The target was Stage V sporulation protein S from a Chloroflexia bacterium.

Target sequence: MQEIIREDDLRSGAADEYVDGSALQGQRLLDAPILVAEEPVGVQILKVSARSQPSMLAGAIAGVLRSGDIAQLQAIGAGAVNQAVKAIATARTYLEDDDIDLMCLPAFTQVELEGKQRTAISIRVEQF

Starting minibinder sequence: MSEEEEEEIEEMRRAFEEAIEDFREEMDSSIGDPRGRRAFYRFFKSFAAVLGDERAAELVEEMED

Predicted complex (target, then binder):
Amino acid sequence: MQEIIREDDLRSGAADEYVDGSALQGQRLLDAPILVAEEPVGVQILKVSARSQPSMLAGAIAGVLRSGDIAQLQAIGAGAVNQAVKAIATARTYLEDDDIDLMCLPAFTQVELEGKQRTAISIRVEQF
Amino acid sequence: MSEEEEEEIEEMRRAFEEAIEDFREEMDSSIGDPRGRRAFYRFFKSFAAVLGDERAAELVEEMED
């Protein structure tokens, strides 16, 4: 048999392209019972405006967290900031019986709005 | 432009401070769980730091006492 391999020839024995140093791909030799400890956490973007209803936004936040995902709020302008804060507080109330604690990490970000860059607040909300 | 951005950030500070005061008014009746309250104080501190809002930071520290 001729080894016509143009890739990394450091692999001895098999024509497996991604064997050495690979994380899960290199672990395909452990194919028998693969225990998937958890799926990748999804991030759900929630856009906040000054007209957002805090109770409805809180419901969306709670739903995202109950699914095991992360809610990323994006607030443009002072009114949206106010609504986002109120929504997070309300979401905590919704999750009180679920024994879910919230971790909220705010940061400045830039978003494009109507062709212009606007400074916005991003709030990463996740359970811990 | 930078003047407009500074003005917008200042409006955000005032809106954030207003939300803190609203939260304070509701604290005894709306959020009774000590762990939940500490999580919001932590969030408020982080948000105040992001906005560079020393007034908000002082408000939050007073609430923790």

Every structure and outcome here was predicted by computation, and none was measured in an assay.

The first design made Glu5Lys and Glu18Asp in the binder's first helix. Glu5 had hydrogen-bonded to target Thr119, while Glu18 only grazed target Asn82. Introduced into the starting baseline, the pair produced a predicted loss in binding. The variant could not be placed reliably on the target, so the loss of the Thr119 bond was only a possible explanation.

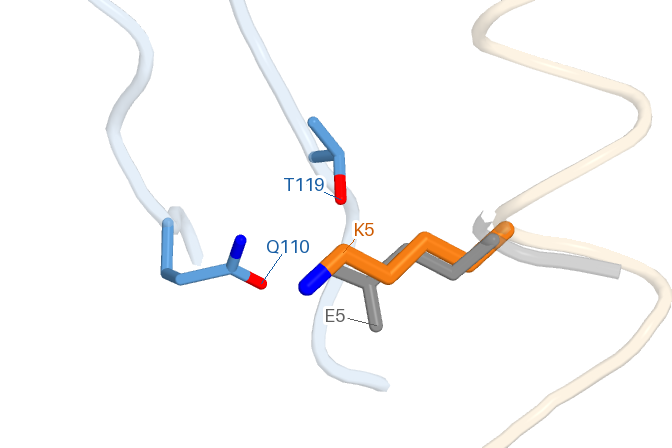
Glu5Lys beside target Gln110 and Thr119, with the old side chain gray, the new one orange and target residues blue. The close-ups each come from a single predicted structure, whose polar contacts are dashed; a bond that most other predictions lack is treated as absent in the text.

Ala15His and Glu18Thr came next. Binder Ala15 had rested against target Ala78, and its backbone hydrogen-bonded to Asn82, the target residue that Glu18 brushed. Predicted affinity fell sharply relative to the baseline. No dependable complex emerged. A histidine ring may have been too bulky for so close an approach, although its effect could not be separated from that of the threonine.

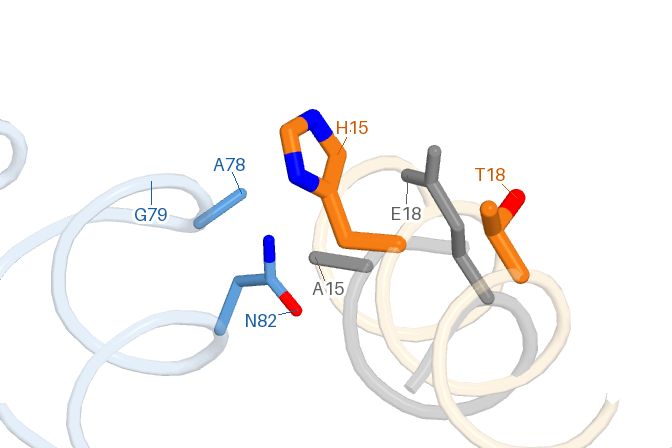
Ala15His and Glu18Thr with target Ala78, Gly79 and Asn82.

Asp33Lys changed a binder loop residue lying lightly against target Arg92, and Phe43Tyr changed a second-helix residue nestled among target Val85, Ile88, Cys104, Pro106 and Ile123. Built from the baseline, this variant was the weaker predicted binder. Lys33 reached target Glu96 and binder Phe47 picked up Ile123, but Tyr43 kept only Ile88 and Cys104. The added hydroxyl may have been a poor fit for that hydrophobic patch.

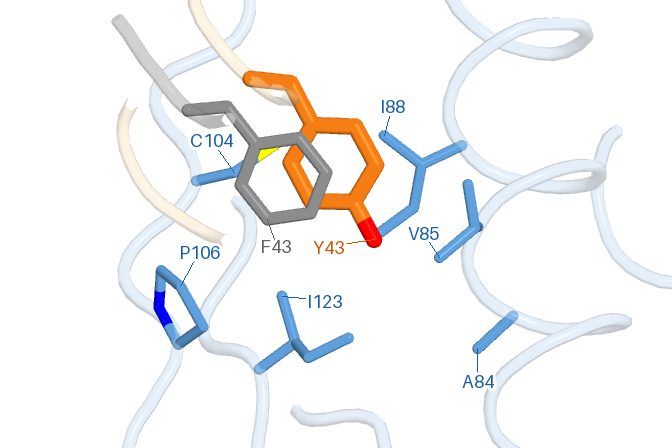
Phe43Tyr among target Val85, Ile88, Cys104, Pro106 and Ile123.

Another design paired Gly36Asn with Glu64Met. Gly36, early in the binder's second helix, had skimmed target Arg92, while Glu64, near the C-terminus, had no consistent partner. With both substitutions, the binder was expected to bind less avidly. Its placement was too uncertain for contacts to explain why.

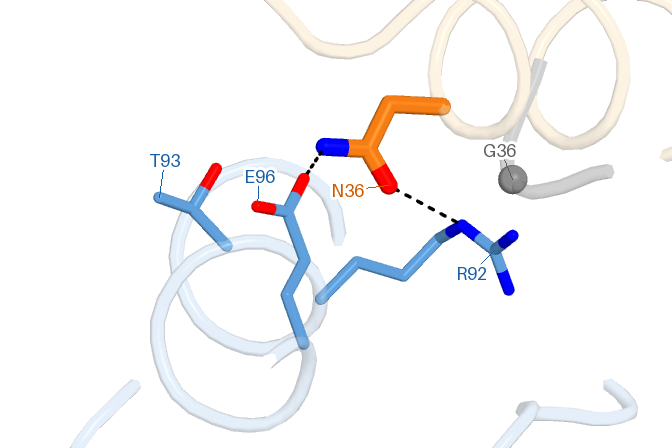
Gly36Asn near target Arg92, Thr93 and Glu96.

Glu8Lys, made alone, reversed the charge of a first-helix residue that had formed a salt bridge with target Arg118. The binder's modelled hold on the target loosened. There was no trustworthy bound structure to inspect, but the likely cause was that attraction to the arginine had become repulsion.

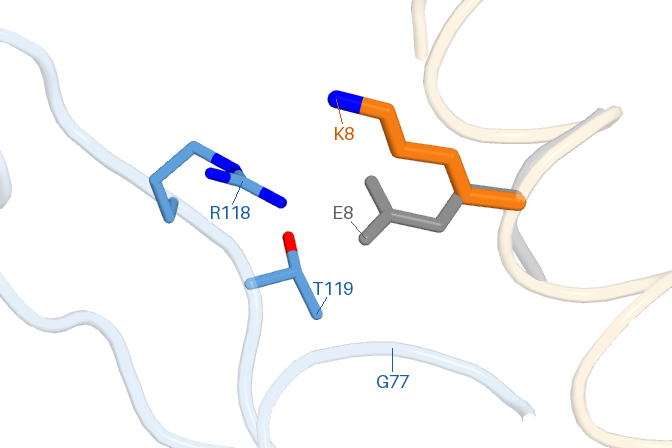
Glu8Lys with target Gly77, Arg118 and Thr119.

Still on the starting sequence, Ala15Gly removed the methyl group facing target Ala78, and Met27Tyr replaced a loop residue with no lasting target contact. The combination appeared favorable to binding in the prediction and became the baseline. Gly15 kept the backbone bond to target Asn82, and Tyr27 just reached target Thr90. Elsewhere, binder Glu8 bonded to the backbone of target Thr119, while binder Phe47 and Leu51 gained target Ile123 and Ile121, respectively. Glycine usually costs helix stability, but here it may have let the helix settle closer. Neither substitution was tested alone.

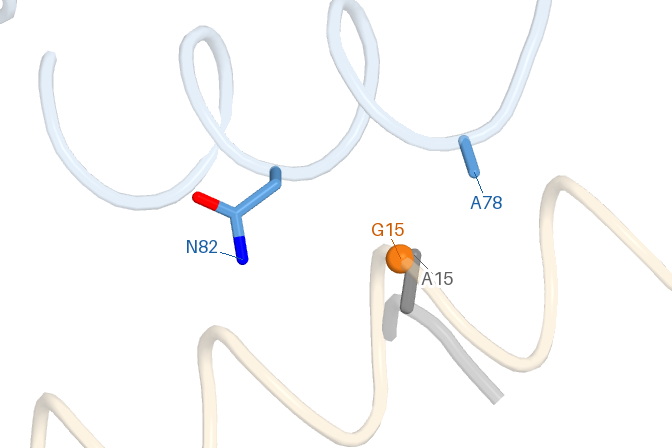
Ala15Gly next to target Ala78 and Asn82.

Glu11Val and Phe47Ile then altered one position in each helix. Glu11 had made marginal contact with target Ala78, whereas Phe47 spanned target Val81, Val85, Pro106, Ile121 and Ile123. Added to the baseline, they brought a computed loss in binding. Val11 packed against target Gly77 and Ala78, but Ile47 retained only Pro106. Among other shifts, binder Glu5 lost its bond to target Thr119, and binder Asp33 came near the like-charged target Glu96. Thinner hydrophobic packing plausibly outweighed the gains.

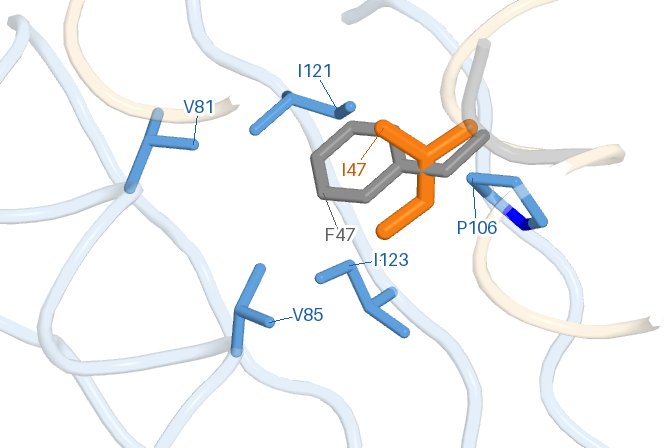
Phe47Ile with target Val81, Val85, Pro106, Ile121 and Ile123.

Glu11Ala and Phe47Leu replaced the same two residues, the glutamate beside target Ala78 and the ring on the hydrophobic patch. For this variant, predicted affinity rose, and both substitutions were carried forward. Ala11 still only brushed Ala78, Leu47 held target Pro106 and Ile121, and binder Glu8 lost its bond to the target backbone. These reduced contacts did not explain the gain. Alanine and leucine suit helices better than the beta-branched valine and isoleucine, which may have distinguished the two designs.

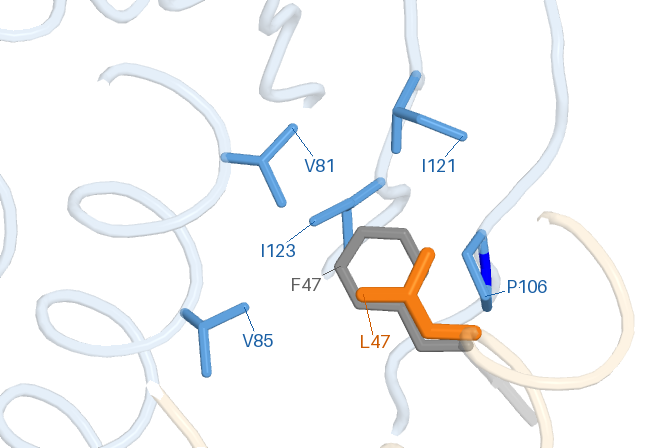
Phe47Leu with target Val81, Val85, Pro106, Ile121 and Ile123.

The next design combined Ile9Met and Tyr27Phe. Ile9, in the first helix, had leaned on target Phe108, and Tyr27 lay at the edge of target Ala89 and Thr90. This variant was predicted to be a much weaker binder than the baseline. Met9 still met Phe108 and Phe27 still grazed Thr90, but binder Glu5, Leu47 and Leu51 lost target Thr119, Ile121 and Phe108, respectively. That suggested a disturbance across both helices, with no way to assign it to one substitution.

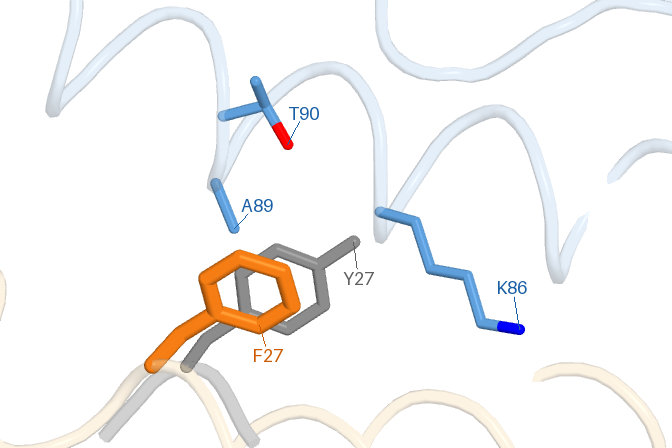
Tyr27Phe beside target Lys86, Ala89 and Thr90.

Phe16Leu shrank a first-helix side chain that sat on target Val85, and Gly36Ser added a small polar group near target Arg92. So changed, the binder was expected to engage the target less avidly. Leu16 made only faint contact with target Val81 and Val85, as did Ser36 with target Arg92 and Glu96. Leucine may have been too short to replace the ring's packing.

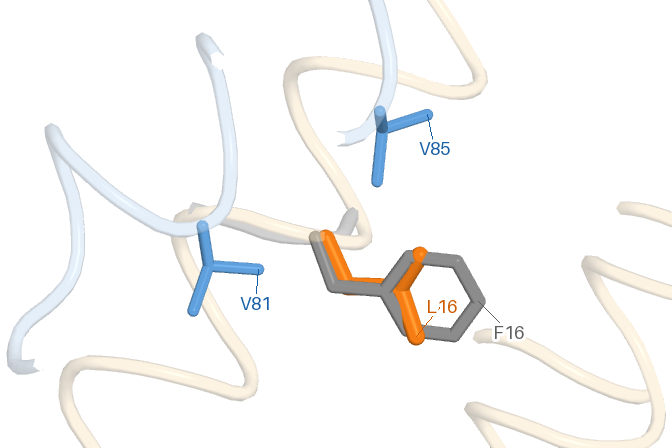
Phe16Leu facing target Val81 and Val85.

Asp33Ser and Ala39Ser lay in the loop and second helix. Asp33 had been loosely in touch with target Arg92 and Glu96, and Ala39 had no regular partner. The computed hold on the target tightened, making this the new baseline. Ser39 hydrogen-bonded to the backbone of target Leu102 and packed against target Phe128. Ser33 skirted target Glu96 and Asp101, and binder Arg35 formed a salt bridge with Asp101. Both the new hydrogen bond and the removal of a negative charge near acidic target residues could have helped.

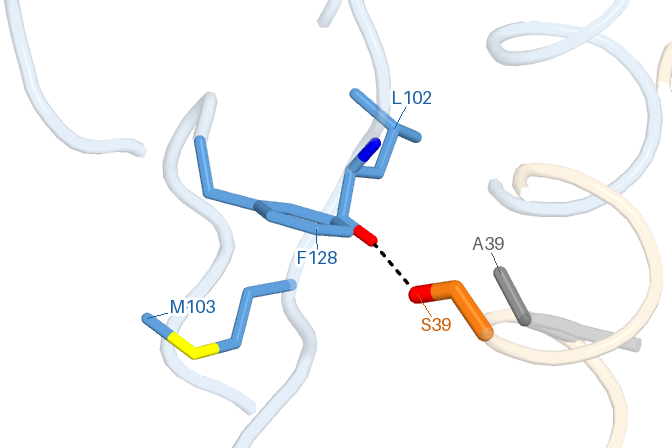
Ala39Ser with target Leu102, Met103 and Phe128.

Asp28Leu was tried together with Gly36Asn. The loop residue Asp28 had no stable contact, and Gly36 now lightly touched target Arg92 and Asp101. Placed in the baseline, the pair seemed unfavorable to predicted binding. Leu28 found nothing to pack against. Asn36 hydrogen-bonded to target Glu96, while binder Ser39 gained contact with Arg92 but lost its bond to target Leu102, possibly a poor exchange.

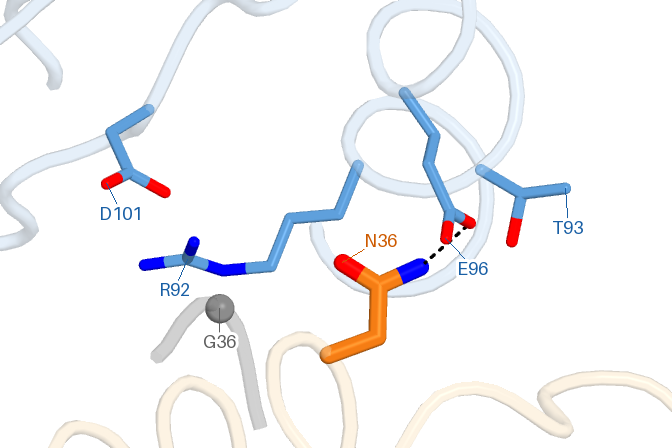
Gly36Asn with target Arg92, Thr93, Glu96 and Asp101.

Phe16Leu and Gly36Asn were then combined, replacing the ring on target Val85 and the glycine near target Arg92 and Asp101. Together they produced a loss in modelled binding. Leu16 again only skimmed target Val81 and Val85, Asn36 made no firm contact, and binder Ser39 lost its bond to target Leu102. Either substitution could have contributed.

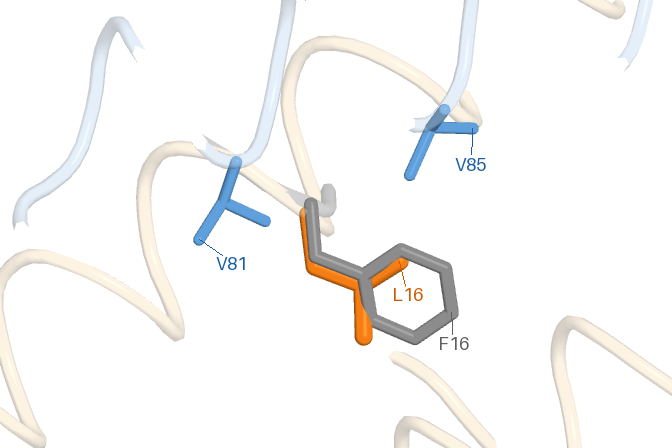
Phe16Leu beside target Val81 and Val85.

Gly36Asn was also paired with Ser46Asp, which changed a second-helix serine lying against target Pro106. Computed affinity dropped below that of the baseline. Asn36 packed against target Arg92 and Asp46 stayed on Pro106, so the contacts offered no clear cause. Holding a carboxylate against a nonpolar ring may have carried a desolvation cost.

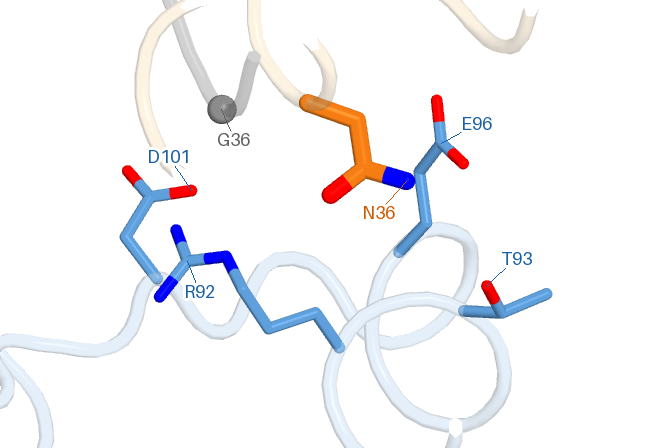
Gly36Asn alongside target Arg92, Thr93, Glu96 and Asp101.

Gly36Asn by itself isolated the change beside target Arg92 and Asp101. Compared with the baseline, it was the weaker binder in the prediction. This was despite a new hydrogen bond from Asn36 to Arg92 and new packing of binder Ala19 on target Lys86. Every design with asparagine or serine here had fared worse, suggesting that glycine's small size or backbone freedom mattered more than an added polar contact.

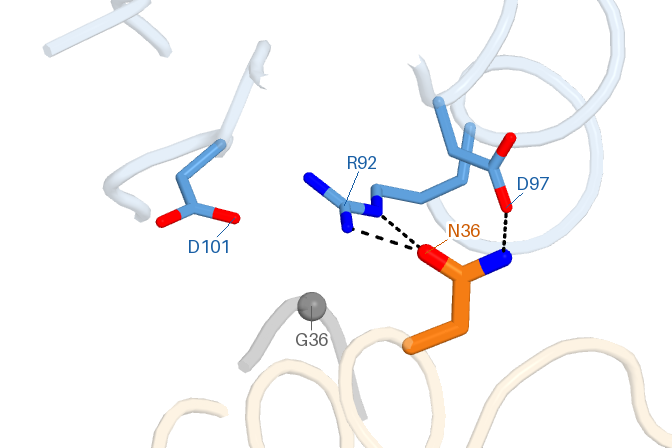
Gly36Asn near target Arg92, Asp97 and Asp101.

Phe23Val reduced a first-helix side chain that rested on target Ala89. With it, the binder was expected to bind more avidly, and the substitution joined the baseline. Val23 kept the Ala89 contact, while the adjoining loop engaged more fully: binder Tyr27 packed against target Thr90, and binder Ile31 met target Thr93 and made a backbone hydrogen bond to target Arg92. Removing the bulky ring probably gave the loop room to lie against the target helix.

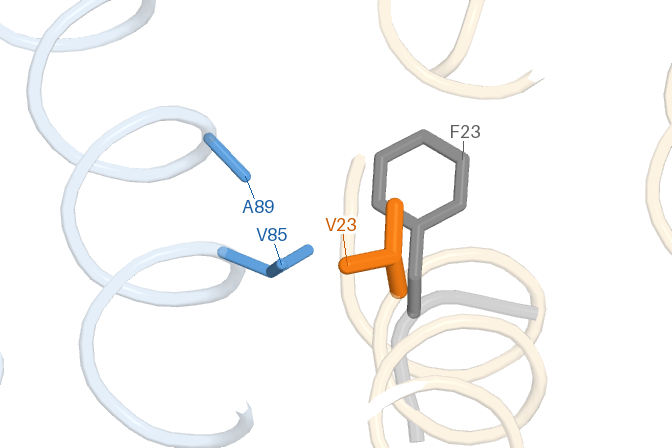
Phe23Val with target Val85 and Ala89.

Gly32Asn changed a loop glycine bordering target Arg92 and Glu96, and Phe43Ile replaced the ring set among target Ile88, Cys104, Pro106 and Ile123. The binder's predicted grip loosened greatly. Asn32 had no steady partner, and Ile43 contacted target Arg92, Leu102 and Cys104, leaving most of the old patch. Binder Met12 gained contacts, but Tyr27 lost its packing on target Thr90, and Ile31 lost its Arg92 bond and Glu96 contact. Both core packing and loop placement appeared to suffer.

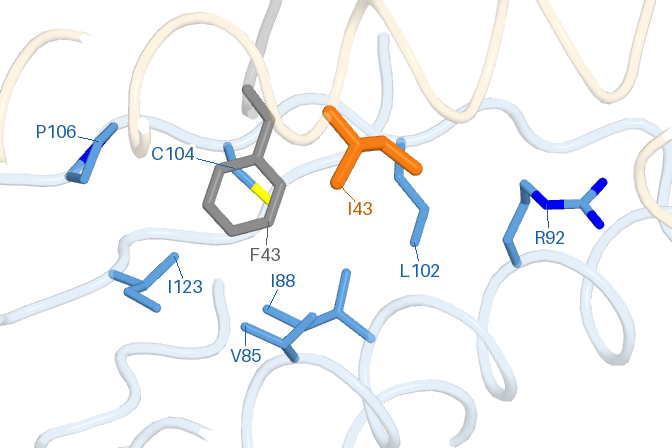
Phe43Ile among target Ile88, Arg92, Leu102, Cys104, Pro106 and Ile123.

Phe44Gly and Leu47Lys both lay in the second helix, where Phe44 had covered target Val85 and Leu47 had met target Pro106 and Ile121. In the prediction, the pair looked strongly unfavorable to binding. No reliable bound arrangement was found. Deleting a ring, placing glycine mid-helix and pointing a charge at a hydrophobic surface were all plausible causes.

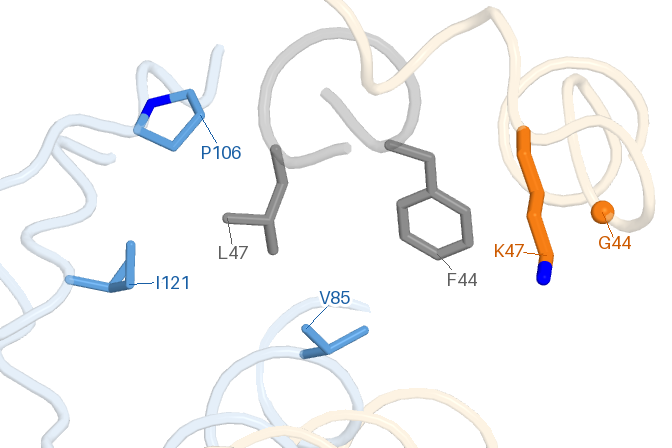
Phe44Gly and Leu47Lys laid onto the earlier design's pose, with target Val85, Pro106 and Ile121.

The best design overall was the one made by adding Phe23Val, and it was predicted to bind far better than the start. It carried Glu11Ala, Ala15Gly, Phe23Val, Met27Tyr, Asp33Ser, Ala39Ser and Phe47Leu.

Final sequence: MSEEEEEEIEAMRRGFEEAIEDVREEYDSSIGSPRGRRSFYRFFKSLAAVLGDERAAELVEEMED

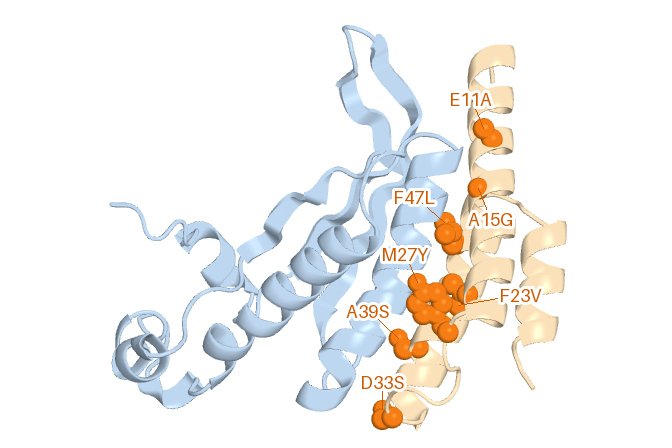
The whole final complex, with the target pale blue, the binder pale orange and side chains that differ from the start as orange spheres.

For this target, the predictions favored a hydrophobic binder face covering target Val81, Val85, Ile88, Ala89, Pro106, Phe108, Ile121 and Ile123. The binder supplied it with phenylalanines at 16, 40, 43 and 44, supported by Ile9, Met12, Leu47, Val50 and Leu51. Small residues were preferred at several close approaches, namely binder Gly15, Val23 and Gly36, although only positions 23 and 36 were tested alone.

Around that face, the favored design matched charges, with binder Glu8, Asp22 and Arg35 opposite target Arg118, Lys86 and Asp101. It also made hydrogen bonds from binder Glu5, Tyr27, Ser33 and Ser39 to target Thr119, Thr90, Asp101 and the Leu102 backbone, respectively. The clearest things to avoid in the binder were lysine at 8 and asparagine at 36. With less certainty, since they came in pairs, the predictions also argued against lysine at 5, bulk at 15, replacing the phenylalanines at 16, 43 or 44, isoleucine or lysine at 47, and Ile9Met together with Tyr27Phe.